# Reading a nanobody's interface with a VOC domain-containing protein

The target, a VOC domain-containing protein: MNLNQITVAVTDVPRAIRFYQQLGLQLIVESLPDYARFCCPDGQASFSLSRAEQVPASQTLIYFECAELDQTVARLQAQGIEFSMLPTDQPWLWREAYLQDPDGNPLCLYHAGENRLNPPWRLN

The starting nanobody: QLQLVESGGGLVQAGGSMRLSCAASGSIIGKMMGWHRQAPGKQRELVAAIIRDFILYDDSVKGRFTISRDNTKNTVYLQMNSLKVEDTAVYYCARHVEPVPGLTYWGQGTQVTVSS

The two are predicted to dock like this:
């Protein structure tokens, strides 16, 4: 199996498109007002938005890997995006920044390099 | 619910040593445990972390501080040697749950004051 597509519920698809394009995703499919799909240009994953009347609270955290995390976060802040946590080195050897999309869906921008799959404590 | 209780803090002269202890109410086997500190007016920062055989230190404490654990006592230690005035802070024990915001368990903190 290969996990390579996630759909996220939003209340306003055009508004969410502007947000995720600002993050750097490339819009590849659009069926307004109900649906959009992006590719993640630094990889092979796709990401979709579906319209919902309400967006329930979710504990699912969606991660986007950034080659240049601090530069990306600085650019997004200059464009008015708020972060709940600025880039911080974590004890699991990832560097992470946290934010939300316009509907409160939790997001993490991060850089982990080899420590994404091969941390020093990886199970055999 | 996991509880973490720090002890061993206090006043010490620069150049001195101190050992902090963190007693956990449950098993720490296979868990990422750490020490953080917060000086007045500063953000809380990582000092040291341990998981299995891997140990991580902040550069400011390398060679002076040693983190260790006793799995049979569910206790994590921080041995602090060659203490400096800039080590003055509240020290917090942590158990980290990768990598969801708000899932770190924190102790109450113990004050360490290094006088010149």
């Amino acid at each position: 199996m290969n996990l390579n597509q996630i759909t996220v519920a939003v209340t306003d698809v055009p508004r969410a498109i502007r947000f995720y394009q600002q993050l750097g995703l490339q819009l590849i499919v659009e069926s307004l007002p109900d649906y959009a799909r992006f590719c993640c240009p630094d990889g092979q994953a796709s990401f979709s938005l579906s319209r919902a009347e309400q967006v329930p609270a979710s504990q699912t955290l969606i991660y986007f890997e950034c080659a240049e995390l601090d530069q990306t976060v600085a650019r997004l802040q200059a464009q008015g995006i708020e972060f709940s946590m600025l880039p911080t080195d974590q004890p699991w050897l990832w560097r992470e920044a946290y934010l939300q999309d316009p509907d409160g869906n939790p997001l993490c921008l991060y850089h982990a390099g080899e420590n994404r799959l091969n941390p020093p404590w990886r199970l055999n | 619910q996991l509880q973490l209780v720090e002890s061993g803090g206090g006043l010490v002269q620069a150049g001195g040593s101190m050992r902090l202890s963190c007693a956990a109410s449950g098993s720490i086997i296979g868990k990422m445990m750490g020490w953080h500190r917060q000086a007045p007016g500063k953000q809380r920062e990582l000092v040291a972390a341990i998981i299995r055989d891997f140990i991580l230190y902040d550069d400011s404490v390398k060679g002076r501080f040693t983190i260790s654990r006793d799995n049979t006592k569910n206790t994590v230690y921080l041995q602090m040697n060659s203490l400096k005035v800039e080590d003055t802070a509240v020290y917090y024990c942590a158990r980290h749950v990768e990598p969801v915001p708000g899932l770190t368990y924190w102790g109450q903190g113990t004050q360490v004051t290094v006088s010149s």

The target site centres on loop residues Pro91, Trp92, Pro120 and Trp121, joined by strand residues including Leu61, Tyr63, Leu93 and Tyr98. The binder meets this largely nonpolar surface with its three binding loops, CDR1 to CDR3, and framework Leu46. Numbering is sequential along each chain and follows no antibody scheme.

All structures and binding outcomes here come from computation, and none has been measured. Each mutant is compared with the parent, the best design up to that point.

## 1. His96→Asp

Problem: What does His96→Asp do in the binder's CDR3?

Solution: It gives a predicted loss, so the parent stays. His96 rests against target Pro91 and Trp92, whereas the mutant cannot be placed confidently. A short, negatively charged side chain probably suits those rings poorly.

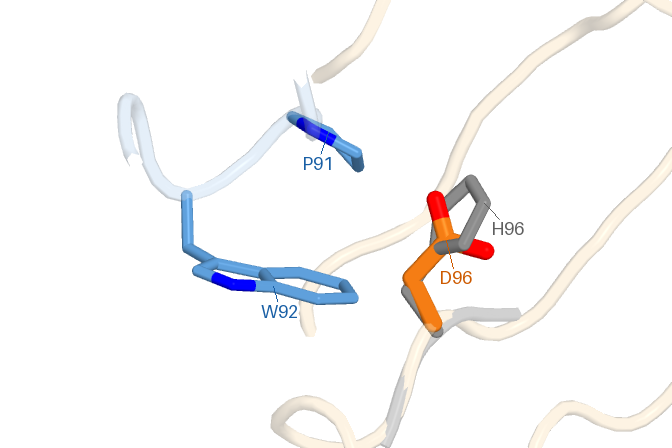
His96→Asp, with the old side chain gray, the new one orange, and target Pro91 and Trp92 blue. Here and below, any dashes link polar atoms that lie close in one sampled model; the text follows the consensus of the predictions, so the two can differ.

## 2. Phe54→Glu

Problem: How does Phe54→Glu fare in CDR2?

Solution: The mutant comes out behind in the prediction. Phe54 lies against target Leu93, Pro120 and Trp121, and no reliable arrangement emerges with glutamate. Burying a charge among these nonpolar groups would likely be costly.

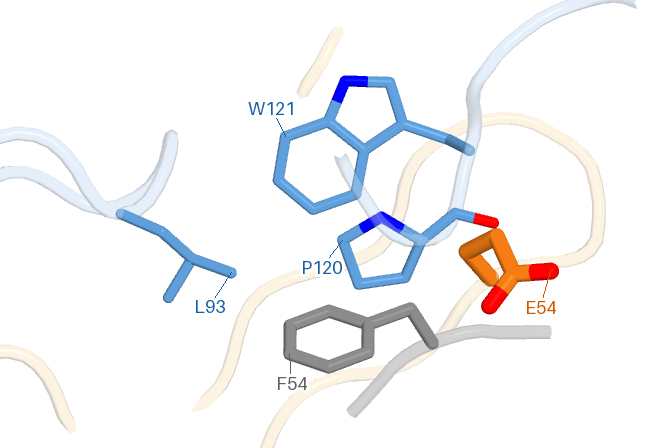
Phe54→Glu beside target Leu93, Pro120 and Trp121.

## 3. Phe54→Gln

Problem: What about the uncharged counterpart, Phe54→Gln?

Solution: Predicted affinity is again lower than the parent's, and the binding geometry is uncertain. Charge alone therefore seems an incomplete explanation: the patch around target Leu93 appears to prefer a hydrophobic partner.

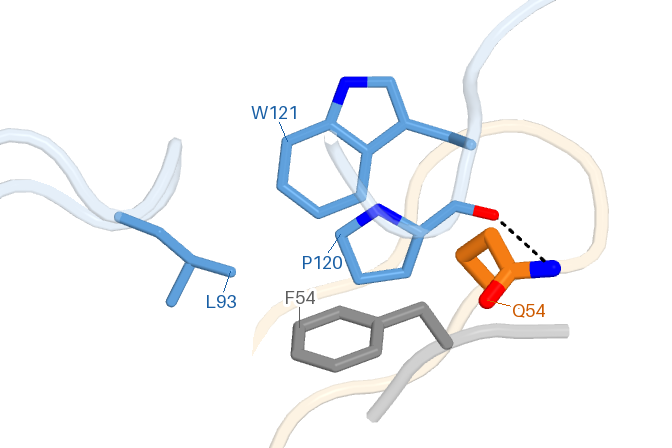
Phe54→Gln with target Leu93, Pro120 and Trp121.

## 4. Glu98→Ile

Problem: Glu98→Ile makes a charged CDR3 position hydrophobic. What follows?

Solution: A predicted loss follows. Glu98 leans on target Trp92, and the mutant yields no trustworthy complex to compare. Isoleucine branches close to the backbone and may fit less easily than flexible glutamate, even beside an aromatic ring.

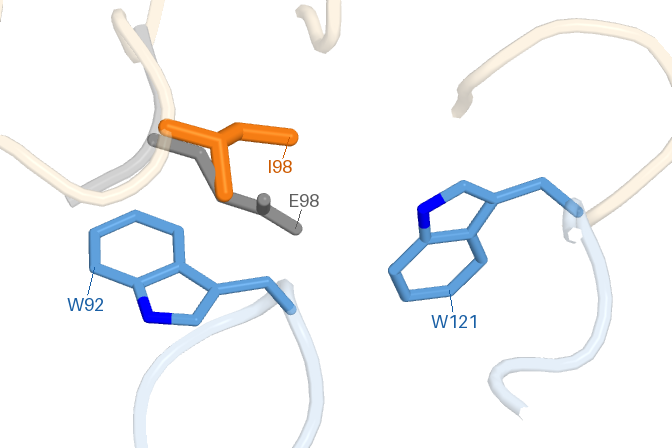
Glu98→Ile near target Trp92 and Trp121.

## 5. Gly102→Tyr

Problem: What happens when Gly102→Tyr adds a ring to CDR3?

Solution: The mutant comes out ahead in the prediction and becomes the parent. Gly102 has no consistent partner, while Tyr102 settles against target Tyr98. Binder Val100 also reaches target Leu61, and binder Pro101 reaches target Met85, although the backbone of binder Pro99 loses its hydrogen bond to target Tyr63. The broader nonpolar contact plausibly outweighs that bond.

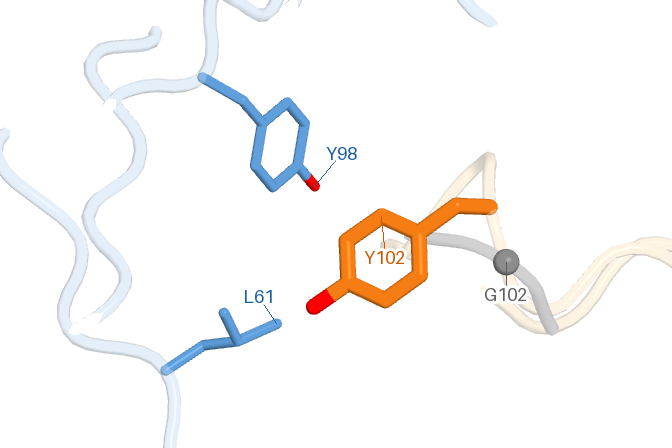
Gly102→Tyr alongside target Leu61 and Tyr98.

## 6. Ile51→Leu

Problem: Does swapping isomers in CDR2, Ile51→Leu, matter?

Solution: Yes, predicted affinity is lower, and Ile51 is kept. Both side chains touch target Trp121, so the contacts do not explain the difference. The position of the branch may affect the fit.

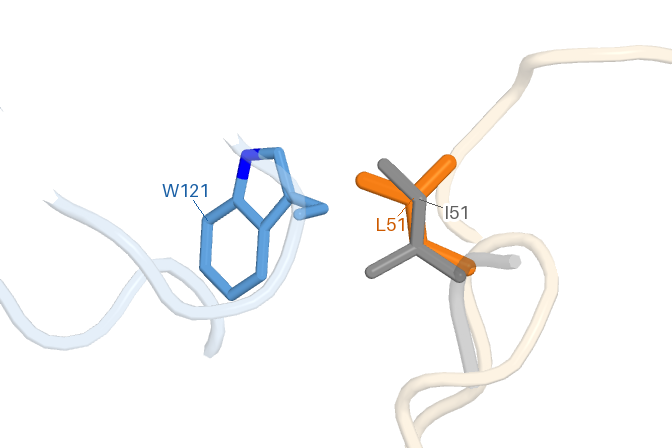
Ile51→Leu next to target Trp121.

## 7. Phe54→Val

Problem: How does a smaller hydrophobic residue perform in Phe54→Val?

Solution: The edit brings a predicted loss. Valine still meets target Pro120 and Trp121 but gives up Leu93, which binder Leu56 now contacts. Hydrophobicity seems insufficient here without the reach of the phenyl ring.

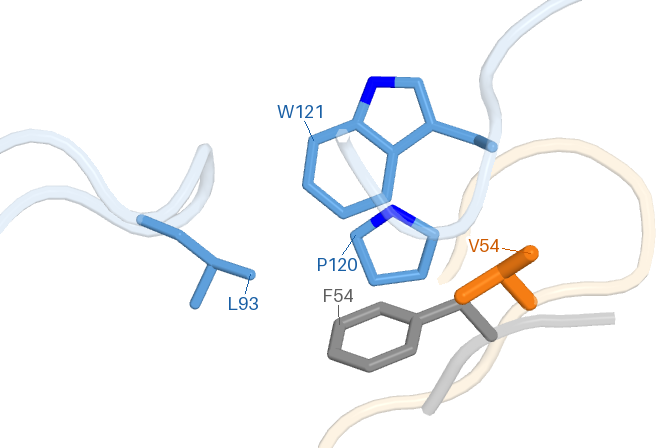
Phe54→Val among target Leu93, Pro120 and Trp121.

## 8. Phe54→Gly

Problem: What is the effect of Phe54→Gly?

Solution: Predicted affinity is far lower. No side chain remains to cover target Leu93, Pro120 and Trp121, and the binder's placement becomes uncertain. Together with the other replacements, this suggests that the position needs nonpolar bulk; glycine may also loosen the loop.

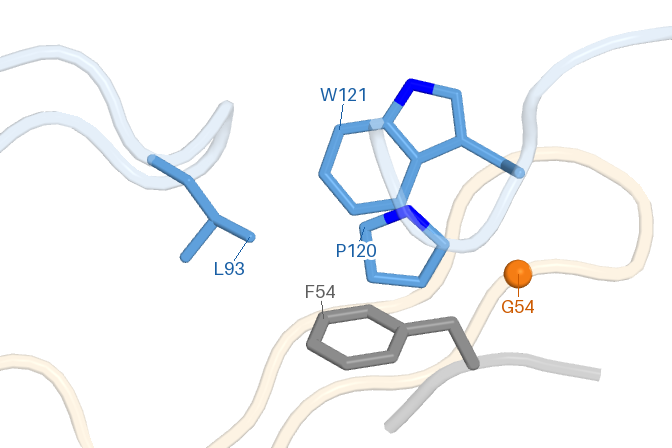
Phe54→Gly shown with target Leu93, Pro120 and Trp121.

## 9. Arg52→Asn

Problem: Arg52→Asn makes a positive CDR2 residue shorter and neutral. How does it compare?

Solution: The mutant is about level in the prediction, and the parent is retained. In this parent Arg52 only grazes target Trp121 and Leu123, and asparagine just brushes Trp121. Such light contact probably leaves little at stake.

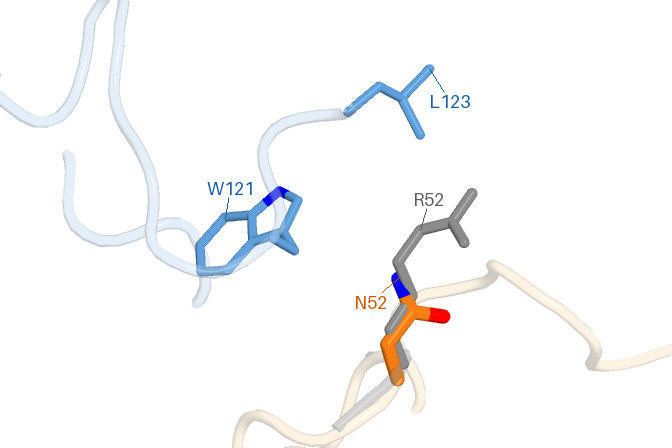
Arg52→Asn near target Trp121 and Leu123.

## 10. Pro99→Tyr

Problem: What does Pro99→Tyr change in CDR3?

Solution: It lowers predicted affinity. Pro99 nestles against target Tyr63, Trp92 and Trp94, and its backbone hydrogen-bonds to target Tyr98. Tyrosine keeps Trp92 and Trp94 and bonds to target Trp121, but lets go of the target tyrosines. Binder His96 and Glu98 also lose contact with Trp92, and Glu98 loses its own bond to Trp121, suggesting that the larger residue disturbs its neighbours.

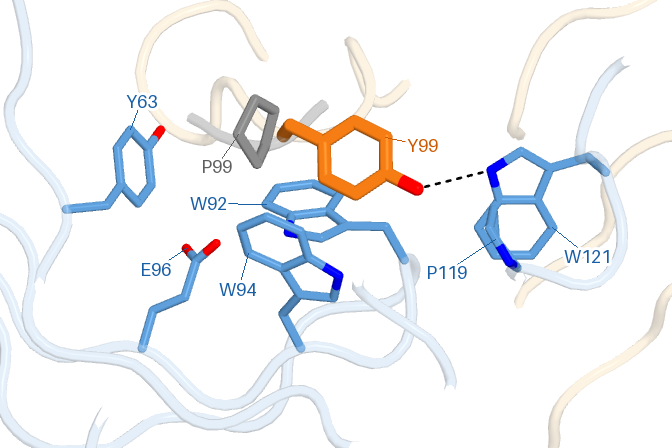
Pro99→Tyr amid target residues including Tyr63, Trp92, Trp94 and Trp121.

## 11. Ile51→Thr

Problem: Where does Ile51→Thr rank?

Solution: It comes out far behind in the prediction. Ile51 presses on target Trp121, while the mutant has no dependable modelled fit. Threonine branches similarly but is smaller and polar, so, considering leucine too, both shape and hydrophobicity appear to matter.

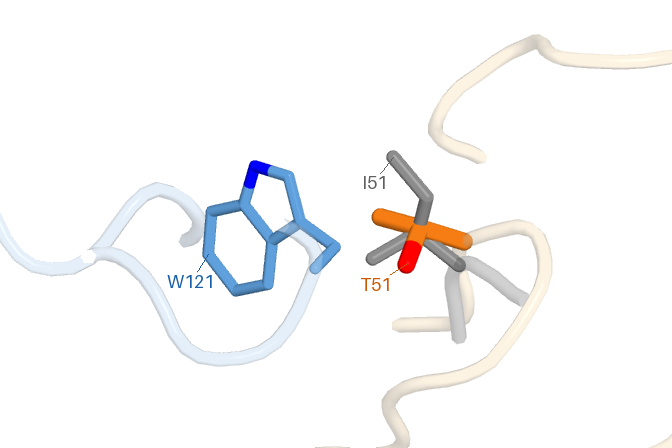
Ile51→Thr beside target Trp121.

## 12. Met32→Val

Problem: How does CDR1 respond to Met32→Val?

Solution: The result is a predicted loss. Met32 spans target Pro91, Trp92 and Trp121, whereas valine reaches only Pro91. Binder Glu98 also loses its hydrogen bond to Trp121. Valine is probably too short to bridge the target's loops.

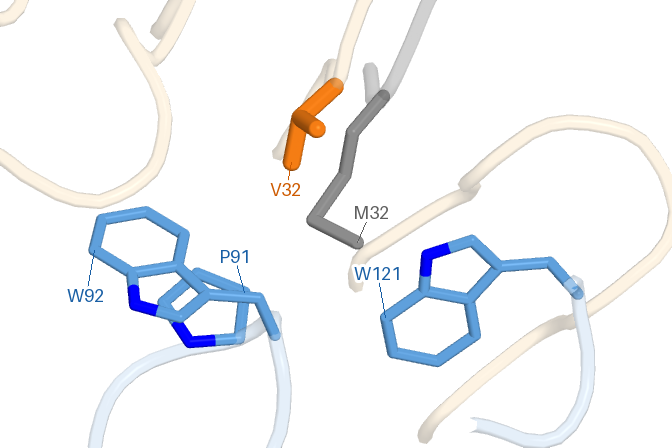
Met32→Val with target Pro91, Trp92 and Trp121.

## 13. Leu56→Tyr

Problem: What happens when Leu56→Tyr adds a ring to CDR2?

Solution: There is a large predicted loss. Leu56 only skims target Pro91 and Leu93, and the mutant's position on the target is unresolved. Those faint contacts do not account for so large an effect, though tyrosine may simply lack room.

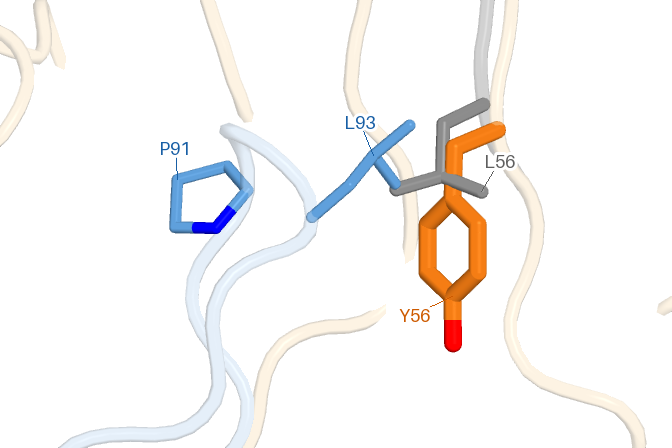
Leu56→Tyr next to target Pro91 and Leu93.

## 14. His96→Tyr

Problem: His96→Tyr exchanges one CDR3 ring for another. What is the outcome?

Solution: Predicted affinity is higher, and Tyr96 joins Tyr102 in the parent. Both histidine and tyrosine lie against target Pro91 and Trp92, and binder Glu98 loses its hydrogen bond to target Trp121, so no new contact explains the gain. Tyrosine's broader ring may cover the same surface more fully.

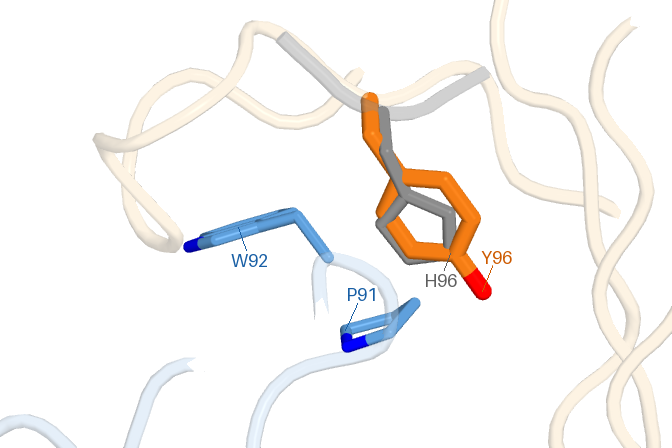
His96→Tyr alongside target Pro91 and Trp92.

## 15. Met32→Gln

Problem: What comes of Met32→Gln, a polar replacement of similar length?

Solution: This mutant falls behind in the prediction. Glutamine touches target Pro91 and hydrogen-bonds to its backbone, but lacks methionine's contacts with target Trp92 and Trp121. As with valine, leaving the tryptophans seems costly, and the new bond apparently cannot compensate.

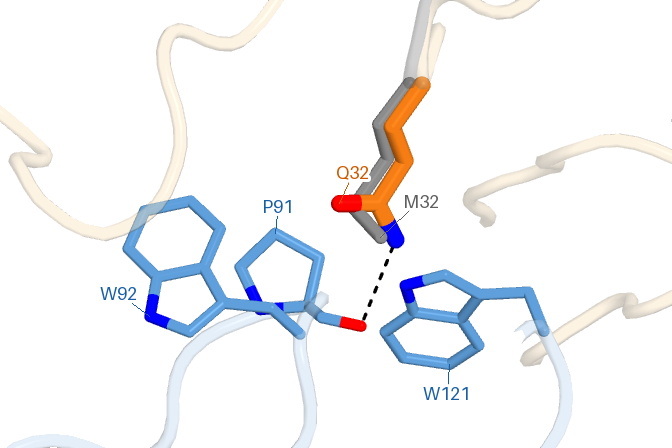
Met32→Gln near target Pro91, Trp92 and Trp121.

## 16. Pro101→Ala

Problem: How does Pro101→Ala fare in CDR3?

Solution: It gives a predicted gain and is carried forward. Alanine keeps proline's contacts with target Met85, Trp92 and Tyr98, drops target Gln90, and adds a hydrogen bond from its backbone to Tyr98. Binder Arg52 now rests on target Trp121, binder Glu98 bonds to that residue again, and binder Pro99 regains its backbone bond to target Tyr63. Removing proline's ring frees a backbone NH and may let the loop settle more closely.

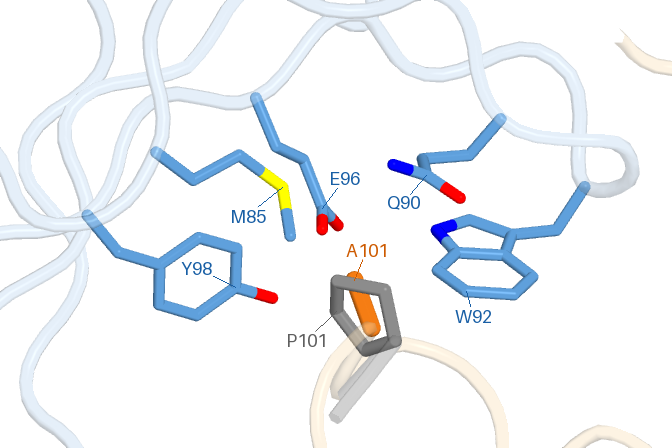
Pro101→Ala with target Met85, Gln90, Trp92, Glu96 and Tyr98.

## 17. Tyr96→Trp

Problem: What does a still larger ring do in Tyr96→Trp?

Solution: Predicted affinity is lower, so Tyr96 stays. Tryptophan meets the same target residues, Pro91 and Trp92, but binder Leu56 parts from target Leu93. The extra bulk may shift the binder, making tyrosine the best-sized ring of those tried.

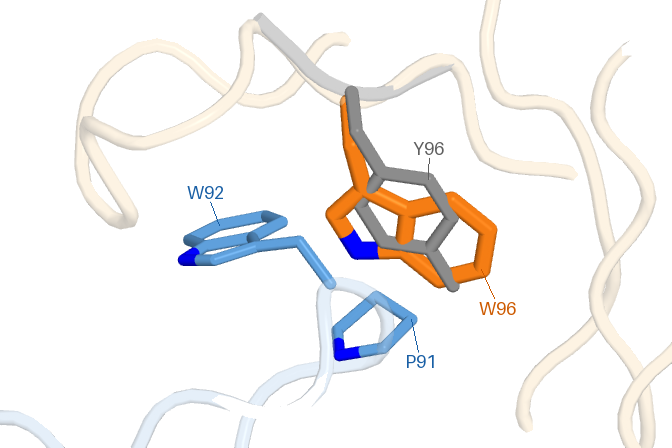
Tyr96→Trp beside target Pro91 and Trp92.

## 18. Pro99→Tyr

Problem: How does Pro99→Tyr compare now that the parent carries Tyr96 and Ala101?

Solution: Once more it comes out behind in the prediction. This time the backbone bonds to target Tyr63 and Tyr98 survive, as do the contacts with target Trp92 and Trp94. In both settings, however, proline's snug contact with Tyr63 disappears, and tyrosine bonds to target Trp121 while binder Glu98 stops doing so. That exchange may underlie both losses.

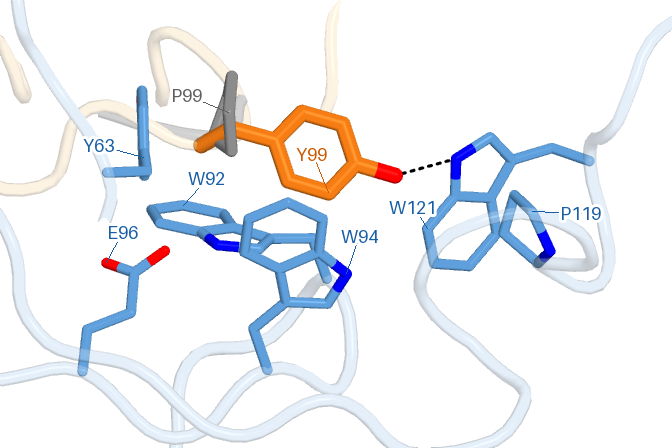
Pro99→Tyr with target residues including Tyr63, Trp92, Trp94 and Trp121.

## The resulting design

The best design overall combines Gly102→Tyr, His96→Tyr and Pro101→Ala, all in CDR3. It comes out far ahead of the start in the prediction, with a confidently modelled interface.

Its sequence: QLQLVESGGGLVQAGGSMRLSCAASGSIIGKMMGWHRQAPGKQRELVAAIIRDFILYDDSVKGRFTISRDNTKNTVYLQMNSLKVEDTAVYYCARYVEPVAYLTYWGQGTQVTVSS

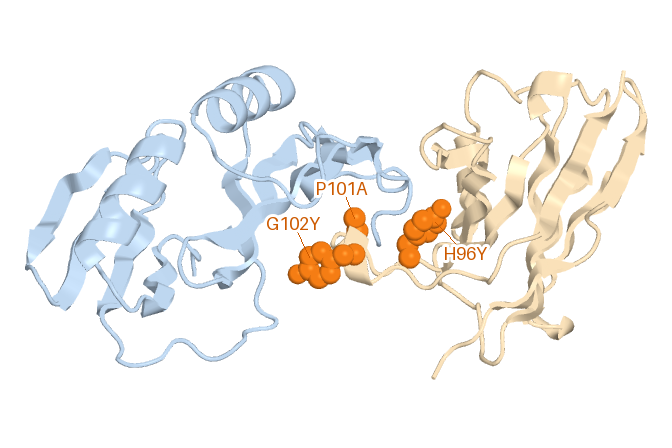
The whole final complex, with the target pale blue, the binder pale orange, and side chains that differ from the start as orange spheres.

## What does this target want from a binder?

The predictions favor closely fitted nonpolar side chains against the target's proline and tryptophan rings. On the binder, that means long, flexible Met32 across target Pro91, Trp92 and Trp121; Ile51 against Trp121; aromatic Phe54 over target Leu93, Pro120 and Trp121; and Tyr96 on Pro91 and Trp92. Binder Leu46 and Leu56 add further contact with Pro91.

Toward the target's strands, they favor a CDR3 that combines packing with backbone hydrogen bonds: Pro99 at target Tyr63, small Ala101 at target Tyr98, and aromatic Tyr102 against target Leu61 and Tyr98. Binder Glu98, which bonds to target Trp121, is preferred over isoleucine, while binder position 52 accepts arginine or asparagine about equally.

The predictions disfavor smaller or more polar residues at binder positions 32, 51 and 54, even the isomer leucine at 51, and aspartate at 96. Added bulk is not uniformly rewarded either: tyrosine at 56 or 99 and tryptophan at 96 all lower predicted affinity.